Side-chain changes in a nanobody directed at a Bacteroides exonuclease domain protein

A helix-borne tryptophan is the most distinctive residue of the site studied here, on 3'-5' exonuclease domain-containing protein 2 from Bacteroides sp. Around it lay helices and loops bearing aromatic, aliphatic and charged side chains. The binder was a 126-residue nanobody. All structures and binding effects were computed, and none was measured.

Target sequence: MFKATIEKEDLRSLPLEAFQGEIHVIDTSAGVKKYLPILLKENLLGFDTETRPAFKKGQKNTVALLQFSTEFHAFLFRISSVGLPDQLIHLLENEDIKKIGAAVHDDLIELKAVREFQQAGFFDLQKYVEAFGIENKAVAKMAGIVLGFRISKSQQLSNWDAEALSEPQKLYAATDAWACYKIYSELQNYRLK

Starting nanobody: QVQLQESGGGLVQAGGSLTLSCAVSGLVDYIRIVGWFRQAPGKEREFVAAIRLLEGKTYYTDSVKGRFTISRDNAKNTVFLQMNSLKPEDTAVYYCAARLGFLFTDPDKPSSYQYWGQGTQVTVSS

Residues are numbered sequentially along each chain, without an antibody numbering scheme. In the starting model, the binder's CDR1 lay against target residues including Lys3, Ile6 and Leu14, CDR2 reached Phe2, and CDR3 extended from Pro15 to the tryptophan, Trp178. Every change was made in the binder, and each variant was compared with the best design so far, termed the reference.

1. Leu53 in CDR2 was changed to Thr and Leu103 in CDR3 to Ala; neither leucine had a stable contact with the target. The pair was predicted to help binding and was carried forward. Thr53 remained uninvolved, but Ala103 settled against target Phe149 and Trp178, suggesting that a methyl group fitted where leucine could not. Binder Arg52 also gained a salt bridge to target Glu186, while binder Phe102 lost its backbone hydrogen bond to target Leu147. The benefit could not be assigned to either change alone.

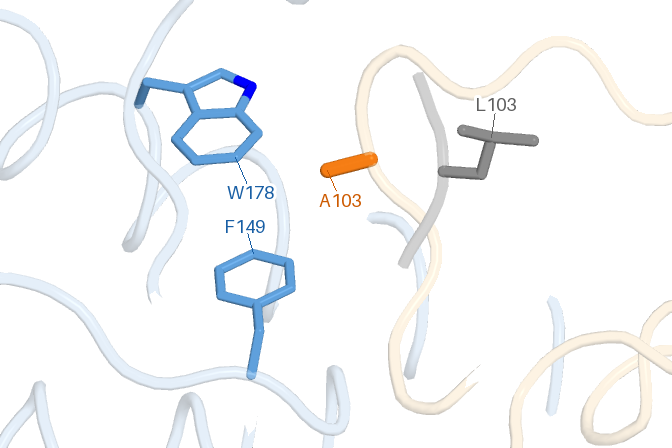
Leu103 to Ala near target Phe149 and Trp178, with the old binder laid onto the new pose (old side chain gray, new orange, target residues blue). These views use one predicted model apiece and draw its polar contacts as dashes; the description keeps to bonds found in a majority of the models.

2. Tyr30 in CDR1, which touched target Ile6, Leu14, Gly144 and Gly148, became Phe, and Phe104 in CDR3, which touched Phe19, Gln20, Phe72 and Trp178, became Val. In the model, this variant looked a far worse binder than the reference. Phe30 kept the tyrosine's contacts and added target Lys3, whereas Val104 made no lasting contact, and the Arg52 salt bridge disappeared. Valine was probably too short to reach the target's aromatic cluster, although a cost from the missing hydroxyl at position 30 could not be excluded.

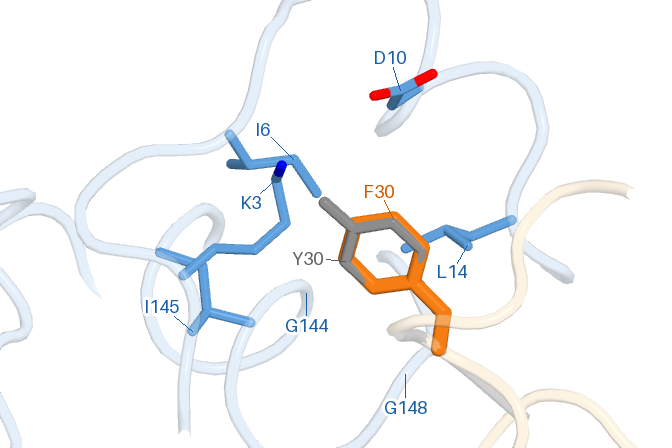
Tyr30 to Phe, with target Lys3, Ile6, Asp10, Leu14, Gly144, Ile145 and Gly148.

3. Asp29 in CDR1, beside target Lys3, was changed to His. Glu55 in CDR2, which touched target Asn189 and lay near the like-charged Glu186, was changed to Ile. Incorporating both was predicted to raise affinity, and this variant became the reference. His29 still met Lys3, while Ile55 contacted Asn189 and Tyr190, and the binder's neighbouring Leu54 gained Glu186 and Tyr190. Exchanging a repelled carboxylate for a nonpolar group plausibly let CDR2 sit more snugly, though the histidine's share was unknown.

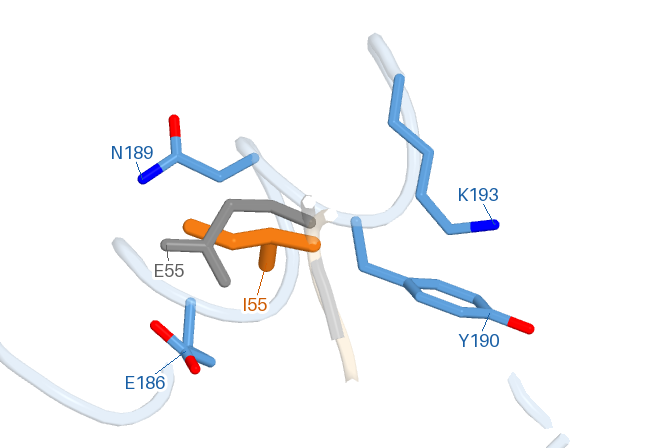
Glu55 to Ile, with target Glu186, Asn189, Tyr190 and Lys193.

4. Ile55, against target Asn189 and Tyr190, became Pro, and Leu100 in CDR3, against target Pro15, became Ile. Predicted binding fell far below that of the reference. The binder could not be placed reliably, so there were no contacts to interpret. Proline restricts the backbone and isoleucine branches close to it, and either might have distorted its loop.

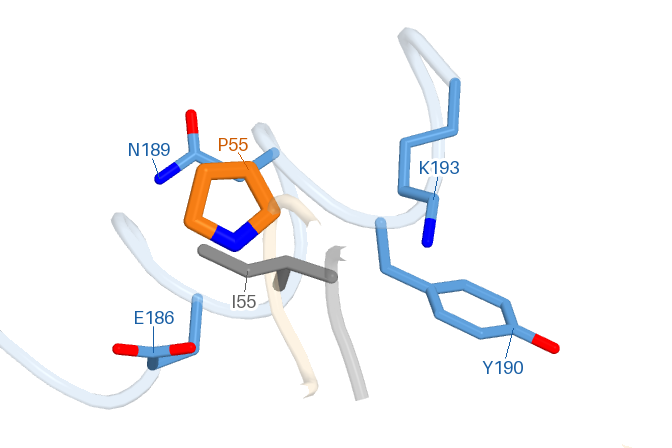
Ile55 to Pro, with target Glu186, Asn189, Tyr190 and Lys193.

5. Ala103 and Phe104 were both changed to Gly. The alanine had touched target Glu17, Phe149 and Trp178, and the phenylalanine Phe19, Gln20, Phe72 and Trp178. The variant's computed affinity decreased sharply. Neither glycine held a contact with the target. Removing both side chains presumably left the surface around Trp178 uncovered and made CDR3 more flexible.

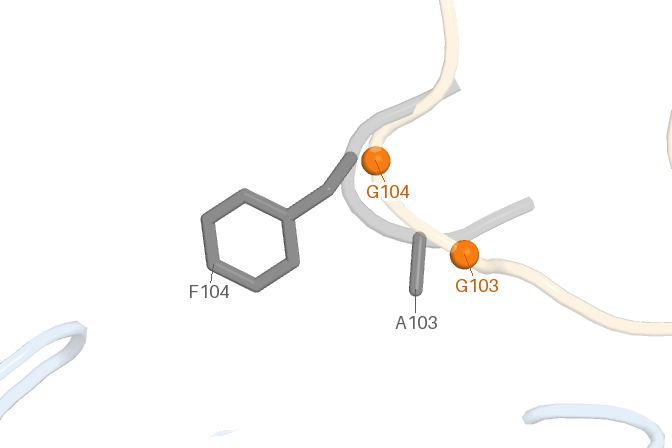
Ala103 and Phe104 to Gly, with the old binder laid onto the new pose and no target residue near enough to draw.

6. Leu100, resting on target Pro15, became Phe, and Lys109, a CDR3 residue without a persistent target contact, became Ser. This variant was expected to bind less tightly than the reference. Phe100 reached target Leu14 as well as Pro15, Ser109 stayed clear of the target, and binder Leu27 lost touch with target Ser13. These small shifts did not clearly explain the decline.

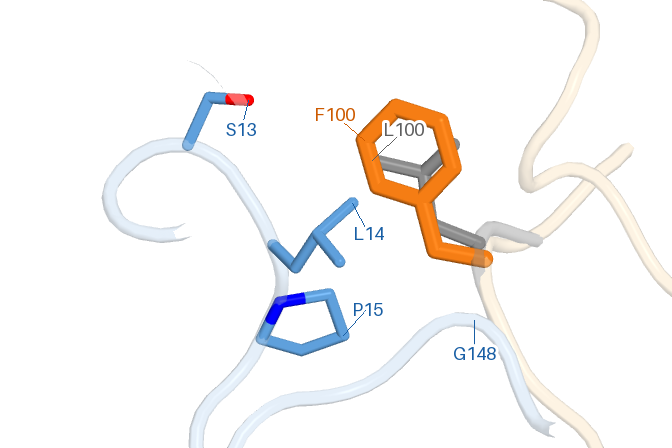
Leu100 to Phe, with target Ser13, Leu14, Pro15 and Gly148.

7. Leu54, which lay on target Phe2, Glu186 and Tyr190, was changed to Met. Gly101 in CDR3, whose backbone was hydrogen-bonded to that of target Gly148, was changed to Arg. Together they were predicted to hurt binding severely, and no dependable arrangement of the complex emerged. Methionine resembles leucine in size and character, which made the arginine the likelier cause.

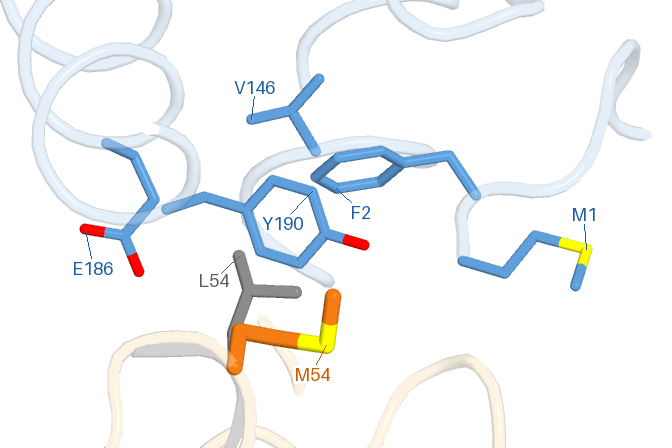
Leu54 to Met, with the variant laid onto the earlier design's pose beside target Met1, Phe2, Val146, Glu186 and Tyr190.

8. Leu54 alone was changed to Tyr, at the same patch of target Phe2, Glu186 and Tyr190. The modelled variant looked neither better nor worse than the reference, which was retained. Tyr54 kept Phe2 and Tyr190, lost Glu186, and both touched target Met1 and hydrogen-bonded to its backbone. The position evidently had room for a ring, but the gains and losses appeared to cancel.

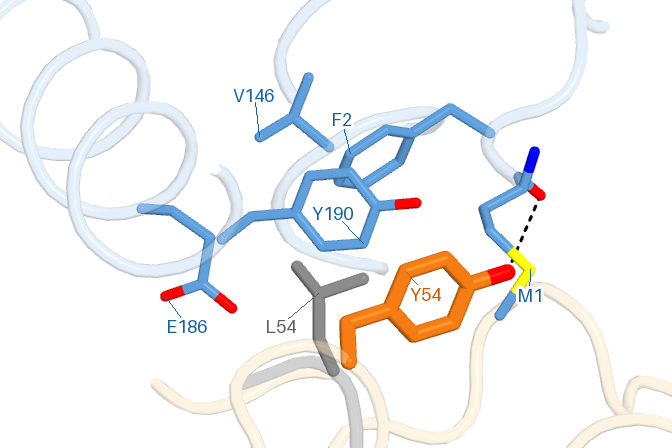
Leu54 to Tyr, with target Met1, Phe2, Val146, Glu186 and Tyr190.

9. Gly101, the backbone partner of target Gly148, was changed to Arg on its own. This substitution was predicted to reduce affinity greatly, and the binder's position became uncertain. The arginine was therefore sufficient to account for the result of variant 7. Where two backbones approach this closely there is probably little space for a long side chain, and the loop may also need glycine's conformational freedom.

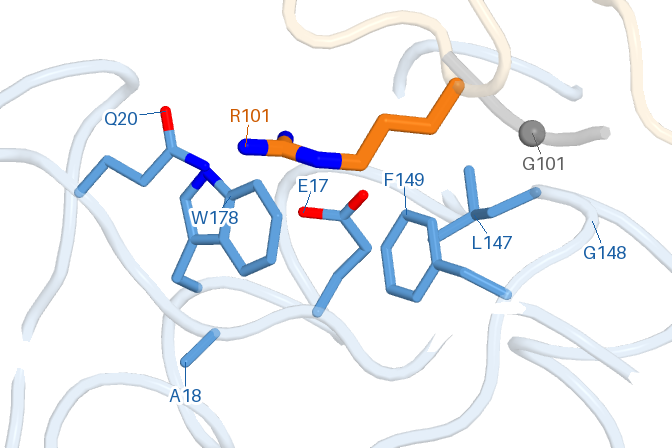
Gly101 to Arg, with target Glu17, Ala18, Gln20, Leu147, Gly148, Phe149 and Trp178.

10. Leu54, in contact with target Phe2, Glu186 and Tyr190, became Glu, and Leu100, in contact with target Pro15, became Asn. Computed binding was far down on the reference, with no trustworthy model of the complex. Both changes put polar groups against nonpolar surface, and Glu54 would also have brought negative charge near target Glu186. Either could have been responsible.

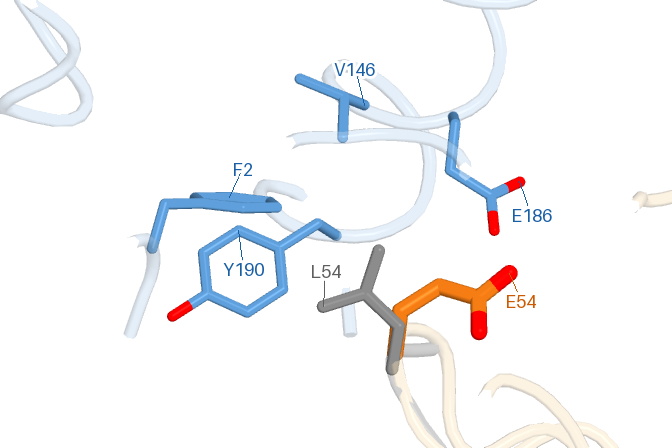
Leu54 to Glu, with the variant laid onto the earlier design's pose beside target Phe2, Val146, Glu186 and Tyr190.

11. Leu54 was changed to Val at the target's Phe2 patch, and Phe104, which spanned target Phe19, Gln20, Phe72 and Trp178, to Leu. Predicted affinity decreased. Val54 preserved the leucine's contacts, but Leu104 touched only Glu71 and Phe72. The loss more likely arose at position 104, where an aliphatic chain seemed unable to cover the surface that a flat ring had.

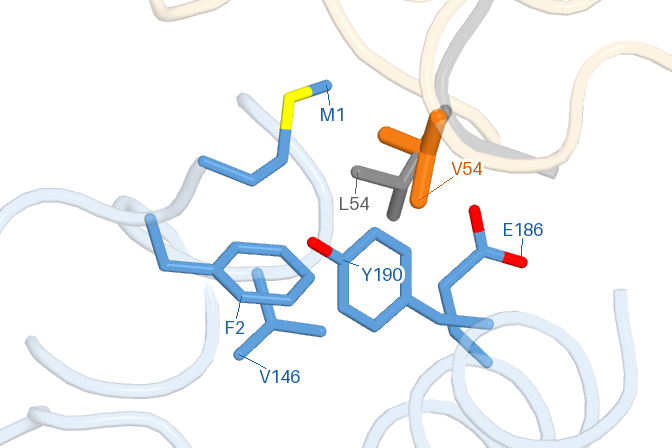
Leu54 to Val, with target Met1, Phe2, Val146, Glu186 and Tyr190.

12. Leu54, on target Phe2, Glu186 and Tyr190, became Arg, and Ala103, on target Glu17, Phe149 and Trp178, became Gly. The variant was predicted to bind far less tightly than the reference, and it could not be positioned with confidence. Arginine might have paired with target Glu186, but it would also have placed charge beside aromatic residues and near the binder's own Arg52. Its effect could not be separated from the loss of the alanine's methyl group.

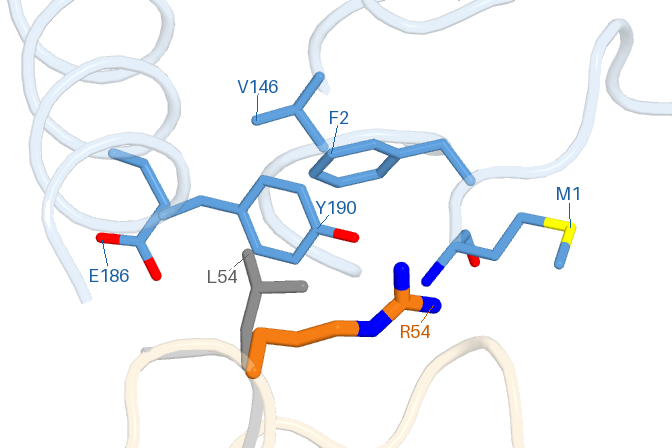
Leu54 to Arg, with the variant laid onto the earlier design's pose beside target Met1, Phe2, Val146, Glu186 and Tyr190.

13. The same two residues, with the same partners, were changed differently: Leu54 to Ile and Ala103 to Val. The combination was predicted to hurt binding markedly. Ile54 kept target Phe2 and Tyr190 but not Glu186. Val103 retained the alanine's partners, yet binder Phe104 lost target Phe19 and binder Ile55 lost Tyr190. Branching next to the backbone at either position may have displaced the adjacent residue.

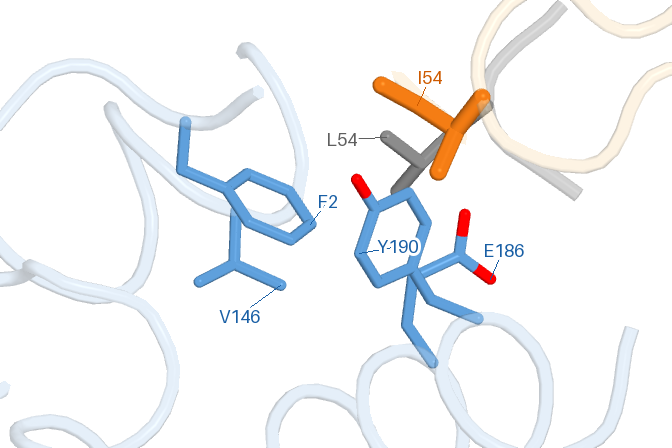
Leu54 to Ile, with target Phe2, Val146, Glu186 and Tyr190.

14. Phe104, lying among target Phe19, Gln20, Phe72 and Trp178, was changed to Tyr. This variant looked a better binder in the model and replaced the reference. Tyr104 kept those contacts, added Glu71, and formed hydrogen bonds with Trp178 and the backbones of Gln20 and Glu71. As the only chemical difference, the hydroxyl accounted for the gain, probably by satisfying polar groups at the edge of the aromatic cluster.

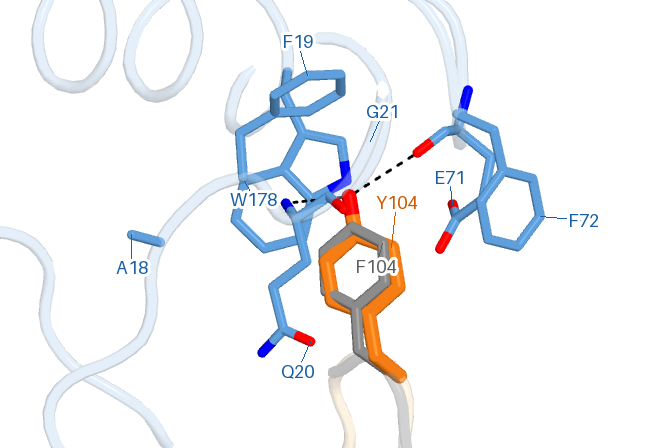
Phe104 to Tyr, with target Ala18, Phe19, Gln20, Gly21, Glu71, Phe72 and Trp178.

15. Ile55, touching target Asn189 and Tyr190, became Pro, and Tyr104, hydrogen-bonded to target Gln20, Glu71 and Trp178, reverted to Phe. Incorporating both was expected to reduce affinity greatly. Those hydrogen bonds vanished, Pro55 touched only Asn189, and binder Ala103 lost target Phe149 and Trp178. The fall exceeded the gain that the hydroxyl had brought, suggesting that proline carried a cost of its own, consistent with variant 4.

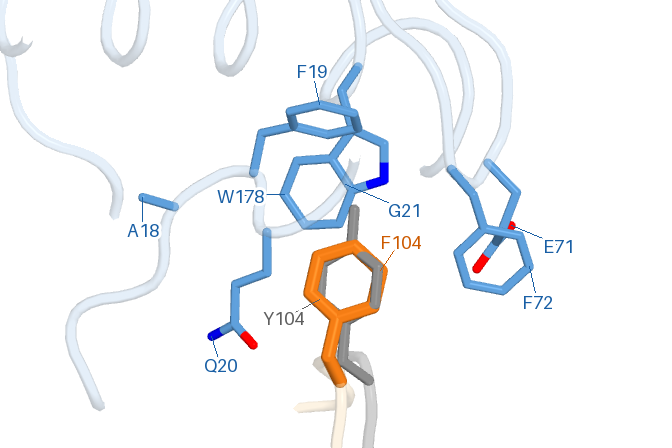
Tyr104 to Phe, with target Ala18, Phe19, Gln20, Gly21, Glu71, Phe72 and Trp178.

16. Leu54, against target Phe2, Glu186 and Tyr190, became Ile, and Ala103, against target Glu17, Phe149 and Trp178, became Pro. Predicted binding dropped far below the reference. Ile54 again lost Glu186, although its backbone gained a hydrogen bond to target Lys193. Pro103 made no stable contact, and binder Tyr104 lost target Phe19. Proline may have bent CDR3 away from the surface, but the isoleucine, also present in variant 13, could have contributed.

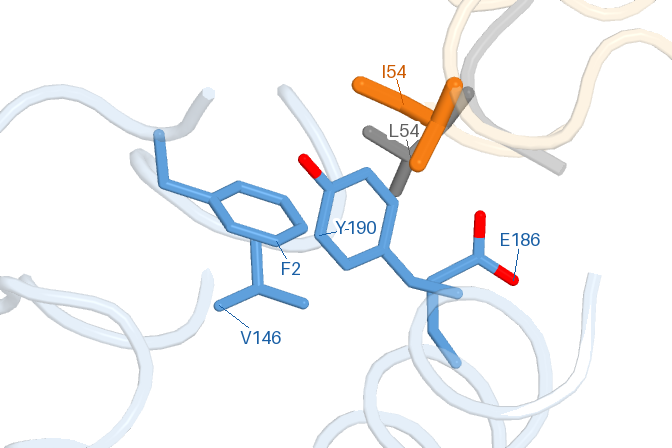
Leu54 to Ile, with target Phe2, Val146, Glu186 and Tyr190.

The best design overall was variant 14, which combined Asp29 to His, Leu53 to Thr, Glu55 to Ile, Leu103 to Ala and Phe104 to Tyr. It was predicted to bind far better than the starting nanobody, and its interface was modelled with confidence.

Final nanobody: QVQLQESGGGLVQAGGSLTLSCAVSGLVHYIRIVGWFRQAPGKEREFVAAIRTLIGKTYYTDSVKGRFTISRDNAKNTVFLQMNSLKPEDTAVYYCAARLGFAYTDPDKPSSYQYWGQGTQVTVSS

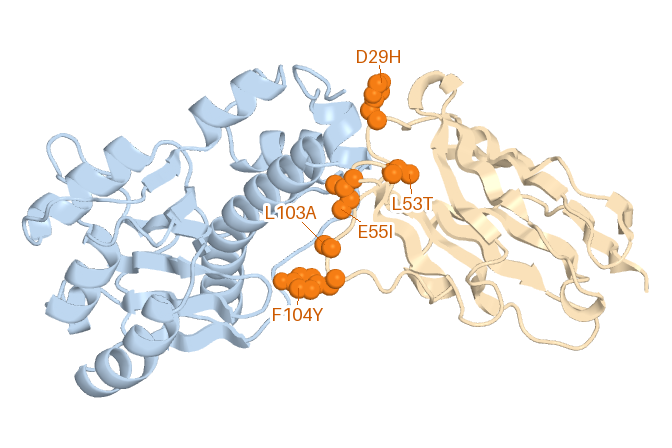
The whole final complex, with the target pale blue, the binder pale orange and side chains differing from the start as orange spheres.

For this target, the predictions favored above all an aromatic residue at binder position 104, among target Phe19, Phe72 and Trp178, with tyrosine preferred for its hydrogen bonds. Beside it they favored alanine at 103, against target Phe149 and Trp178, and glycine at 101, against the backbone of Gly148. In CDR2 they favored uncharged, largely nonpolar side chains near target Phe2 and Tyr190: leucine or tyrosine at 54 and isoleucine at 55. Leucine at 100 was never bettered. Binder Tyr30 lay across target Ile6 and Leu14, and Arg32, Arg52 and Arg99 paired respectively with the backbone of target Ile145 and Val146, with Glu186 and with Glu17, although these arginines were never varied.

The predictions disfavored arginine at 101 most directly. On the weaker evidence of paired changes, they also argued against small or aliphatic residues at 104, departures from alanine at 103, proline at 55, isoleucine or charged residues at 54, and acidic side chains facing target Glu186.